Engineer: The target is 2-oxo-4-hydroxy-4-carboxy-5-ureidoimidazoline decarboxylase from Dreissena polymorpha: MSQKLSIPEVNALGYEEFIDRFGGAVEHGRLVAAAAWSARPFLSASDLHFRFCEFLDQLSQAGKEAVLRMYPDLAGKLANSGGLTEESVREHKAAGLDSLSADEHRTLSELNEAYKTKFGFPFVICARENKKDAIIQGLKRRMENDVRTEAVTGVNEVKKICHLRLQDLAEDSTSKM

The starting design is an antibody Fv: VH: DVQLQESGPSLVKPSQTLSLTCSVTGDSITLGEWSWIRKFPGNRLEYMGYVDESGSTFYNPSLKSRISITRDTSKNQYYLDLNSVTTEDTATYYCANGELKYWGQGTLVTVSA VL: DIVLTQSPATLSVTPGNSVSLSCRASQSIGLRLHWYQQKSHESPRLLIKYVRVESSGIPSRFRGRGRGTRFRLSINSVETEDFGMYFCQQSQSPLKTFGGGTKLEIK

Computed backbone of the complex, before any changes:
Amino acid sequence: MSQKLSIPEVNALGYEEFIDRFGGAVEHGRLVAAAAWSARPFLSASDLHFRFCEFLDQLSQAGKEAVLRMYPDLAGKLANSGGLTEESVREHKAAGLDSLSADEHRTLSELNEAYKTKFGFPFVICARENKKDAIIQGLKRRMENDVRTEAVTGVNEVKKICHLRLQDLAEDSTSKM
Amino acid sequence: DVQLQESGPSLVKPSQTLSLTCSVTGDSITLGEWSWIRKFPGNRLEYMGYVDESGSTFYNPSLKSRISITRDTSKNQYYLDLNSVTTEDTATYYCANGELKYWGQGTLVTVSA
Amino acid sequence: DIVLTQSPATLSVTPGNSVSLSCRASQSIGLRLHWYQQKSHESPRLLIKYVRVESSGIPSRFRGRGRGTRFRLSINSVETEDFGMYFCQQSQSPLKTFGGGTKLEIK
């Protein structure tokens, strides 16, 4: 039994219920959801995702950095400190971040600290699509980007996270069980 | 890879303007910051300034009345002008990217009568 | 201005031994401290950025540590190609500054 909404059901939602349901697709992203709501009716689950992405793509450099700052710090995820959303906790476990060796934990912590120093926003990577080795290598590789390029790269990861979170919430009617 | 190469005169007379060109390949100068640095006899390095992606500049305050950094995005080049030089401006001049990871080979400029 | 003071000015070492170079900042620069090597007739080469992150292609025998105002570069088992000048550089300020350098020479 699925708790997902079909696209016709999504299109029938009022503004406040839409925001309550979809505002977490982007971390602290009720404004992104509000912008997407204005593009009703949605044609498909892919169209719903596209409308979130469209808003993210239109953000200035400062806007992109602000969105990235809403995401949990990798160090907080590694320490299992409070403040993680339910979505972030599931994504953390799927990547294997809760089972790091002491050496892996040290490497990630050191790279993450250098990353935040350089860029001024947290390292964002879609944990559901990446295992811990890919996350370490992603940190090393992305550390070489300039700030403008890295904000775009980070927002592209936000789009991937957003896609997976929207798939948990909505589906095309033919996919419903 | 990014490559930078300085060009310009190796000898400049006192009171004249020192003018250098940095040619950049492998990256666009419309992205990030692009710097000039000089190394004096005796191994002292001095950061001179940069031009950023918007064309805005930052200059070392000790040089601010004499320095100009400009660019030509169509040629992927940027430039150093240092006015009213003295023998104390004799140094090896380097161009480098904003993070000072990629450097040109350096060009020695001697200021002498 | 943020002044970087390097010590010692000259460090003599037999290849195979390990050394440690110091850089002290006149004010806190957090982790915005970078290390360069410059050999005779060459441009500066970035070794370590943000205290600990090795630049591409840098041997693992180069290790950085520190935070705030006190920083060190360690070279384990010095090789003959490691001799030359070493500079620290800060990026906390738009006015980047360099230390006076440490010359690493054969004993």

How does it sit?

Analyst: Every structure and binding verdict here comes from computation rather than experiment. Numbering is sequential along each chain, and residues not marked VH or VL are the target's.

The Fv sits on a mostly helical patch. VL Tyr50 lies against Ala114, Thr117, Lys118 and Met143, while VL Arg32 touches Thr117 and hydrogen-bonds to its backbone. VL Leu31 rests on Glu113, and VL Arg52 on Glu110. Salt bridges join VH Glu99 to Lys118, VL Arg67 to Glu113, and both VH Lys101 and VL Lys49 to Glu144.

Engineer: With that as the working design, what does VH p.Glu99Lys/VL p.Arg32Lys/VL p.Ser56Pro do?

Analyst: VH Glu99 pairs with Lys118, VL Arg32 holds Thr117, and VL Ser56 has no consistent partner. Predicted binding is weaker. The variant cannot be placed reliably, but repulsion between VH Lys99 and Lys118 is a plausible cause.

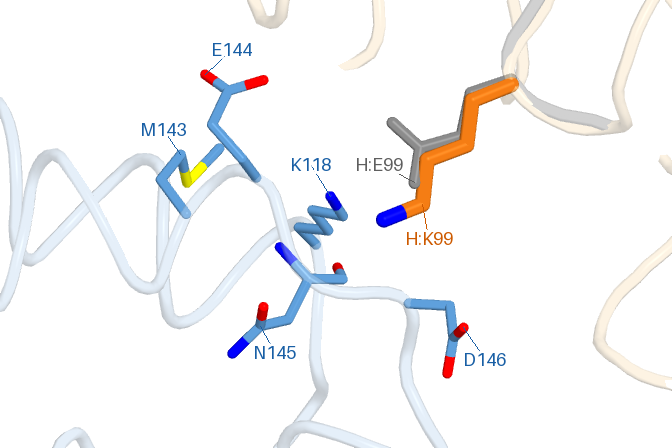
VH p.Glu99Lys is overlaid on the earlier pose, with the old side chain gray, the new one orange and target residues, including Lys118 and Glu144, blue. These views use one predicted model apiece and draw its polar contacts as dashes; some don't hold up in repeat predictions, and the text doesn't count them.

Engineer: And VL p.Leu31Ile/p.Arg32Lys/p.Tyr50Asp?

Analyst: The original residues cover Glu113, Thr117 and the surface from Ala114 to Met143. This combination is expected to hurt. Its contacts are uncertain, though a small, charged aspartate seems a poor substitute for a broad ring.

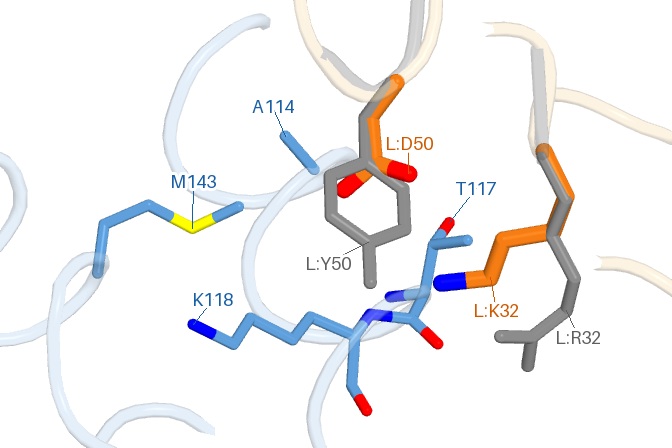
VL p.Tyr50Asp/p.Arg32Lys is superimposed near Ala114, Thr117, Lys118 and Met143.

Engineer: What about VH p.Glu53Asp/VL p.Leu31Ser?

Analyst: VH Glu53 only grazes Arg148, while VL Leu31 leans on Glu113. The modelled interaction gets weaker, with no dependable placement. Both side chains shorten, so they may fall short of their partners.

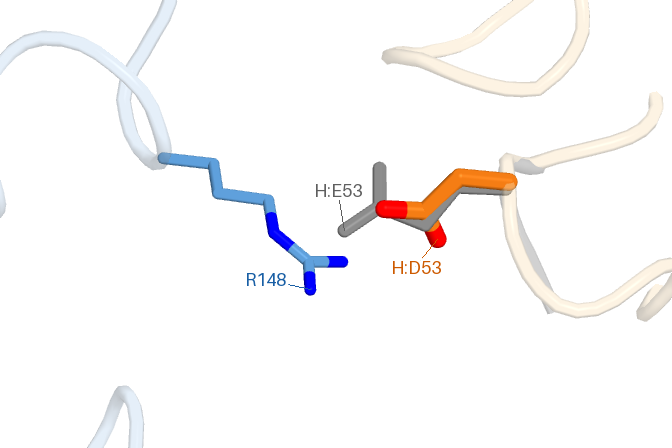
VH p.Glu53Asp is overlaid beside Arg148.

Engineer: How does VL p.Leu31Gly/p.Tyr50Ile fare?

Analyst: VL Leu31 meets Glu113, and VL Tyr50 spans Ala114, Thr117, Lys118 and Met143. The pair is expected to reduce affinity. No clear pose emerges, but removing one side chain and replacing a flat ring probably costs packing.

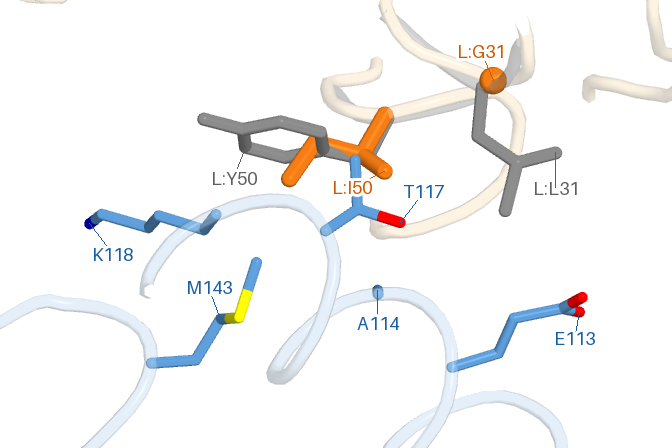
VL p.Tyr50Ile/p.Leu31Gly is superimposed near Glu113, Thr117 and Met143.

Engineer: Suppose the changes are VH p.Glu99Lys/VL p.Leu31Tyr.

Analyst: These replace the acid facing Lys118 and the leucine against Glu113. The variant is predicted to diminish binding. Its geometry is unresolved, so charge repulsion and crowding by the tyrosine both remain possible.

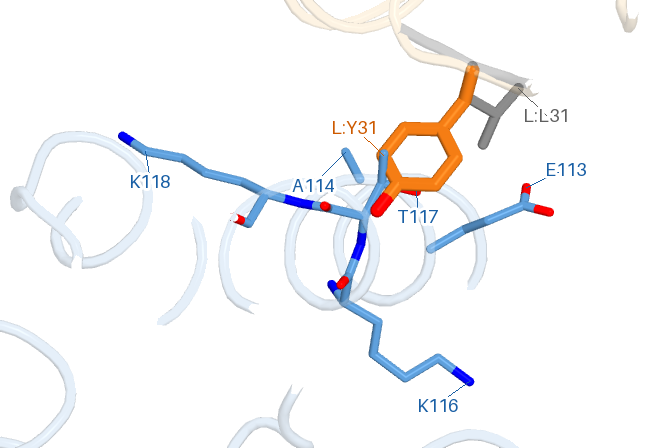
VL p.Leu31Tyr is overlaid near Glu113, Lys116 and Thr117.

Engineer: What comes of VL p.Leu31Gly/p.Tyr50Trp/p.Ser56Gly?

Analyst: VL Leu31 touches Glu113, VL Tyr50 covers the patch around Thr117, and VL Ser56 makes no lasting contact. Predicted binding is weaker, and the placement is unclear. Keeping an aromatic ring is apparently insufficient alongside these glycines.

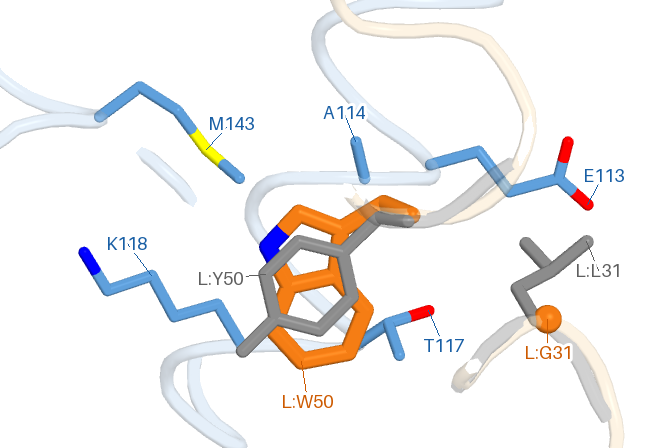
VL p.Tyr50Trp/p.Leu31Gly is superimposed beside Glu113, Thr117 and Met143.

Engineer: And VL p.Leu31Tyr/p.Arg32His/p.Tyr50Glu?

Analyst: The outgoing residues contact Glu113, the Thr117 backbone and the patch including Met143. Together the changes are expected to hurt. Without a trustworthy pose, I can only suggest that histidine lacks arginine's reach and glutamate suits the partly nonpolar patch poorly.

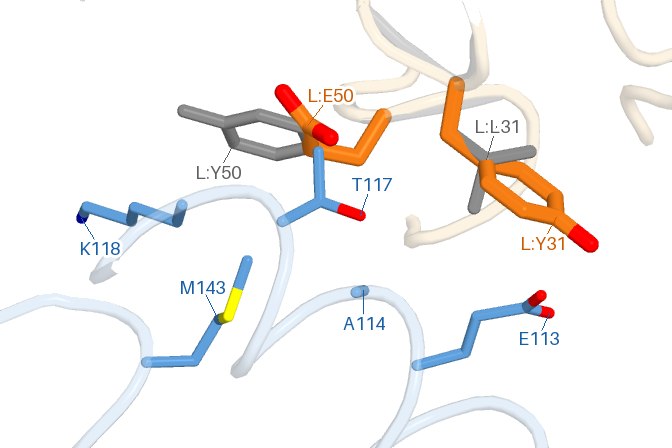
VL p.Tyr50Glu/p.Leu31Tyr is overlaid near Glu113, Ala114 and Met143.

Engineer: What about VH p.Leu31Phe/VL p.Leu31Gln/VL p.Tyr50Leu?

Analyst: VH Leu31 brushes Asp146, VL Leu31 meets Glu113, and VL Tyr50 lies across Thr117 and its neighbours. The modelled interaction weakens. The new contacts are unknown, though leucine may supply hydrophobicity without the ring's shape.

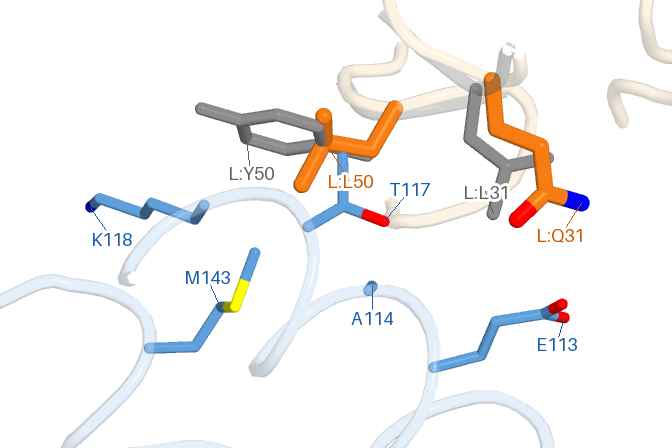
VL p.Tyr50Leu/p.Leu31Gln is superimposed near Glu113, Thr117 and Met143.

Engineer: How about VL p.Arg32Ser/p.Tyr50Val?

Analyst: Both original side chains touch Thr117, the tyrosine also reaching Ala114, Lys118 and Met143. Replacing them is expected to reduce affinity. The pose is uncertain, but smaller residues probably leave that surface uncovered. The working design is still the starting one.

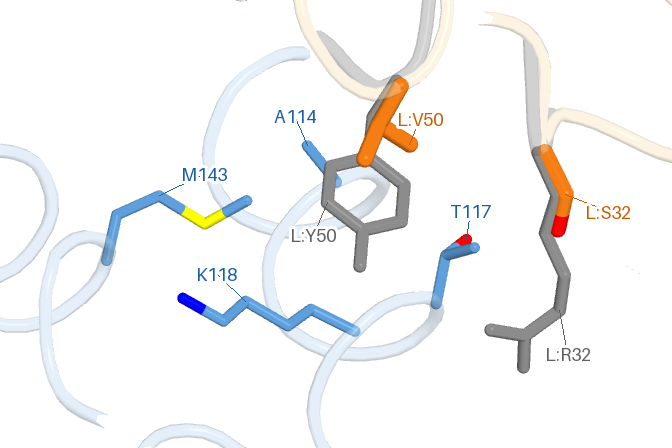
VL p.Tyr50Val/p.Arg32Ser is overlaid beside Ala114, Thr117 and Lys118.

Engineer: What does VH p.Gly32His/VL p.Lys49Arg do?

Analyst: VH Gly32 has no regular partner, and VL Lys49, in the framework, pairs with Glu144. Predicted binding is stronger, and this becomes the working design. VH His32 hydrogen-bonds to Asp146. VL Arg49 keeps the salt bridge and adds a hydrogen bond to the Met143 backbone, although its positive charge lies near Lys118. The added bonds may outweigh that repulsion, but neither change can be credited alone.

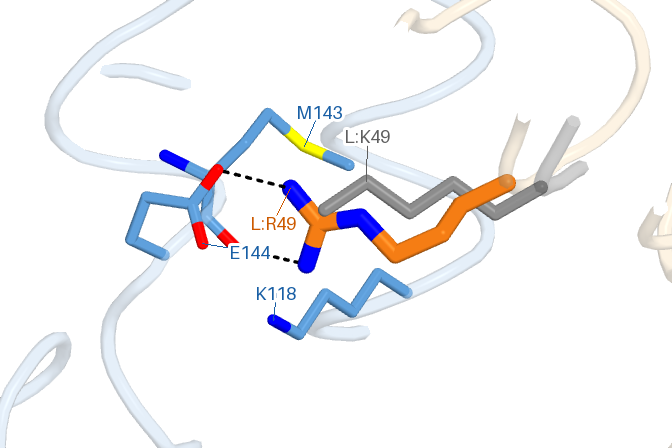
VL p.Lys49Arg is shown with Lys118, Met143 and Glu144.

Engineer: From there, what about VL p.Leu31Ile/p.Arg32Gly/p.Arg49Glu?

Analyst: VL Leu31 touches Glu113, VL Arg32 holds Thr117, and VL Arg49 engages Met143 and Glu144. The modelled interaction gets much weaker, with no reliable placement. An acid facing Glu144 probably repels it, and glycine has no side chain to offer Thr117.

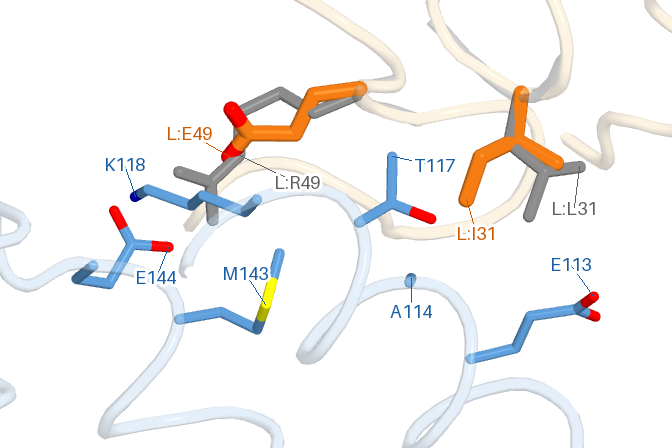
VL p.Leu31Ile/p.Arg49Glu is superimposed near Glu113, Met143 and Glu144.

Engineer: And VL p.Leu31Gly/p.Arg49Lys/p.Tyr50Lys?

Analyst: These positions contact Glu113, the Met143 and Glu144 pair, and the patch around Thr117. The variant is predicted to diminish binding sharply. Its pose is unresolved, but VL Lys50 would trade ring packing for a positive charge near Lys118, a likely penalty.

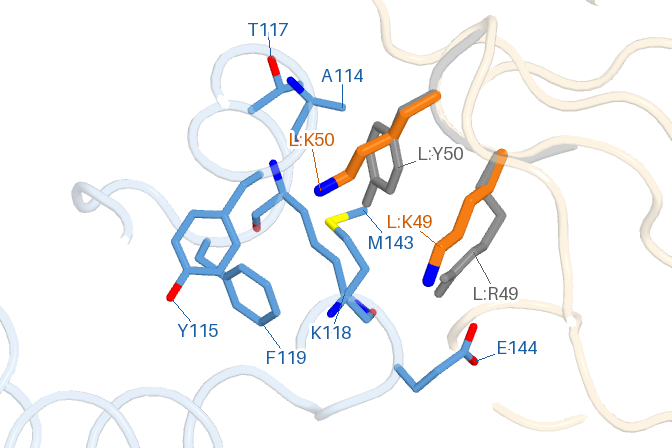
VL p.Tyr50Lys/p.Arg49Lys is overlaid beside Lys118, Met143 and Glu144.

Engineer: What happens with VH p.Glu99Gln/VL p.Arg32Asn/VL p.Tyr50Ile?

Analyst: VH Glu99 bridges to Lys118, while VL Arg32 and VL Tyr50 converge on Thr117. This set is expected to hurt considerably. No firm geometry emerges, though losing charge, reach and a ring together could explain it.

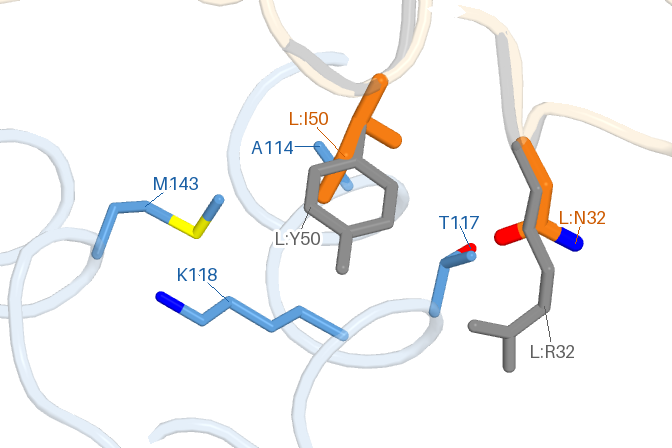
VL p.Tyr50Ile/p.Arg32Asn is superimposed near Thr117, Lys118 and Met143.

Engineer: How does VL p.Ile29Val/p.Arg49Lys/p.Arg52Phe fare?

Analyst: VL Ile29 makes no stable contact. VL Arg49 bonds to Met143 and Glu144 near Lys118, and VL Arg52 now pairs with Glu113 besides touching Glu110. The variant is expected to enhance affinity greatly and becomes the working design.

VL Lys49 keeps both bonds, settles against Met143 and no longer puts its charge close to Lys118. VL Phe52 lies on Glu110, giving up the salt bridge. VL Val29 still lacks a partner, while VL Leu31 gains contact with Thr117. Closer packing and less repulsion may explain the gain, though the individual contributions are unknown.

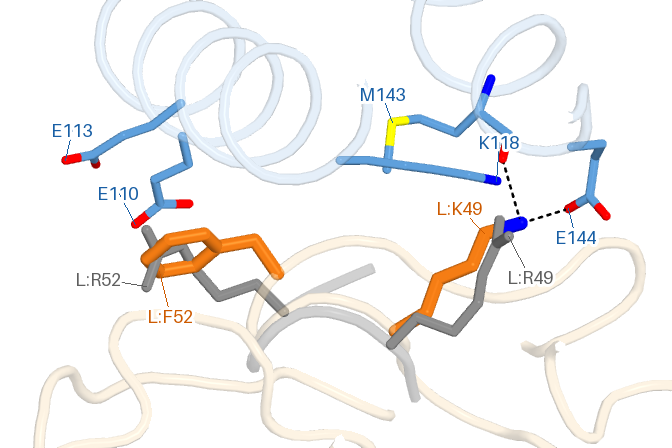
VL p.Arg49Lys/p.Arg52Phe is shown with Glu110, Glu113, Lys118, Met143 and Glu144.

Engineer: What about VH p.Glu99His/VL p.Ser56Trp?

Analyst: VH Glu99 pairs with Lys118, and VL Ser56 now skims Glu144. Predicted binding is weaker. VH His99 finds no steady partner, VL Trp56 still only skims Glu144, and VL Val53 loses its contact with Leu111. The missing salt bridge probably contributes.

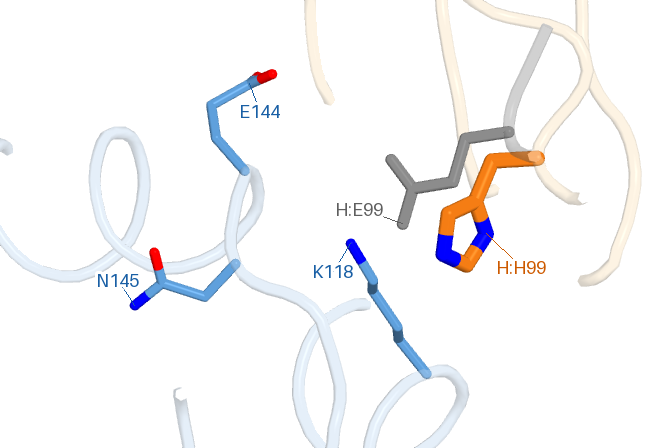
VH p.Glu99His is shown with Lys118, Glu144 and Asn145.

Engineer: And VH p.Glu99Gln/VL p.Tyr50Ser/VL p.Ser55Ile?

Analyst: VH Glu99 and VL Tyr50 share Lys118, the ring also covering Ala114, Thr117 and Met143, while VL Ser55 brushes Glu144. The modelled interaction becomes far weaker. The placement is doubtful, but neutralizing the acid and removing the ring likely loosens the centre of the interface.

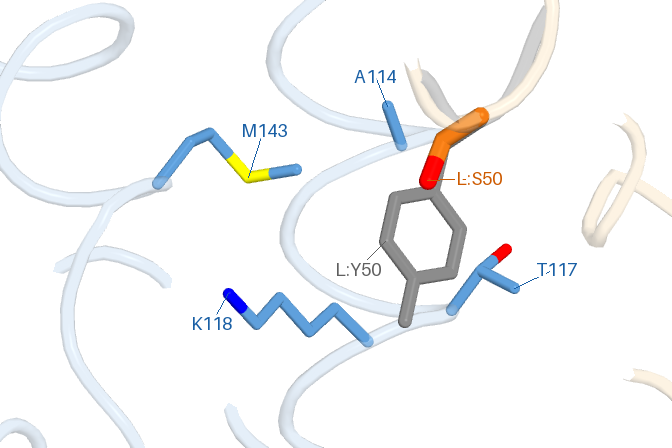
VL p.Tyr50Ser is overlaid near Ala114, Thr117, Lys118 and Met143.

Engineer: What does VH p.Lys101Arg/VL p.Lys49Ile/VL p.Phe52Lys do?

Analyst: Both lysines pair with Glu144, VL Lys49 also holds Met143, and VL Phe52 rests on Glu110. The changes are expected to reduce affinity substantially. VH Arg101 keeps its salt bridge and VL Lys52 gains one with Glu110. However, VL Ile49 merely touches Met143, losing both polar bonds, while VL Leu31 loses Thr117 and VL Val53 loses Met143. The new charge pair apparently cannot offset those losses.

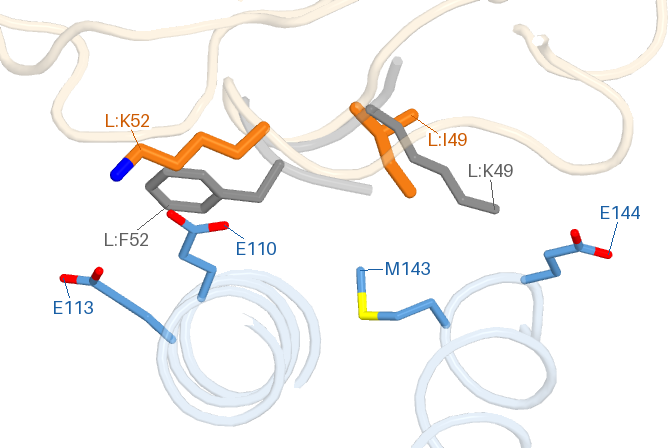
VL p.Lys49Ile/p.Phe52Lys is shown with Glu110, Glu113, Met143 and Glu144.

Engineer: Which design is best overall?

Analyst: The one carrying VH p.Gly32His/VL p.Ile29Val/VL p.Arg52Phe: VH: DVQLQESGPSLVKPSQTLSLTCSVTGDSITLHEWSWIRKFPGNRLEYMGYVDESGSTFYNPSLKSRISITRDTSKNQYYLDLNSVTTEDTATYYCANGELKYWGQGTLVTVSA VL: DIVLTQSPATLSVTPGNSVSLSCRASQSVGLRLHWYQQKSHESPRLLIKYVFVESSGIPSRFRGRGRGTRFRLSINSVETEDFGMYFCQQSQSPLKTFGGGTKLEIK

Its predicted binding is far stronger than the starting design's, with moderate confidence in the interface.

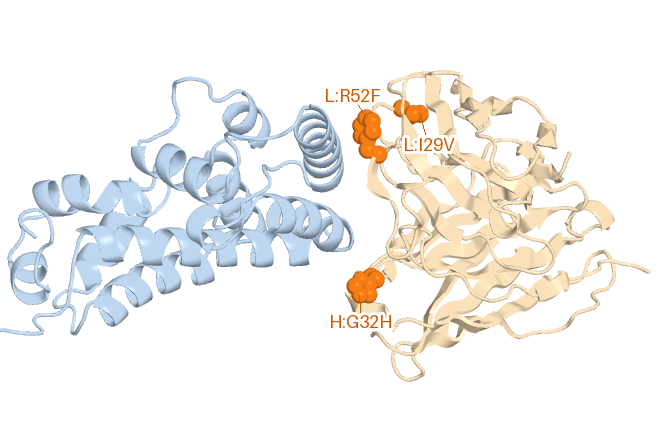
The whole final complex shows the target in pale blue, the binder in pale orange and side chains differing from the start as orange spheres.

Engineer: So what does this target want from a binder?

Analyst: The predictions favor tyrosine at VL 50 across Ala114, Thr117, Lys118 and Met143, and arginine at VL 32 reaching the Thr117 backbone. Around these they favor matched charges: an acid at VH 99 for Lys118, bases at VH 101 and VL 49 for Glu144, and VL Arg67 for Glu113. Nonpolar packing comes from VL Leu31 on Glu113 and Thr117, VL Phe52 on Glu110, and VL Val53 on Leu111 and Met143. VH His32 stays, although its bond to Asp146 is not among the final contacts, and VL Arg63 near Arg106 is a possible source of repulsion.

The predictions disfavor variants that replace VL Tyr50, shorten VL Arg32, or remove or reverse the charge at VH 99 or VL 49. Because every variant combines changes, each of these preferences remains an inference.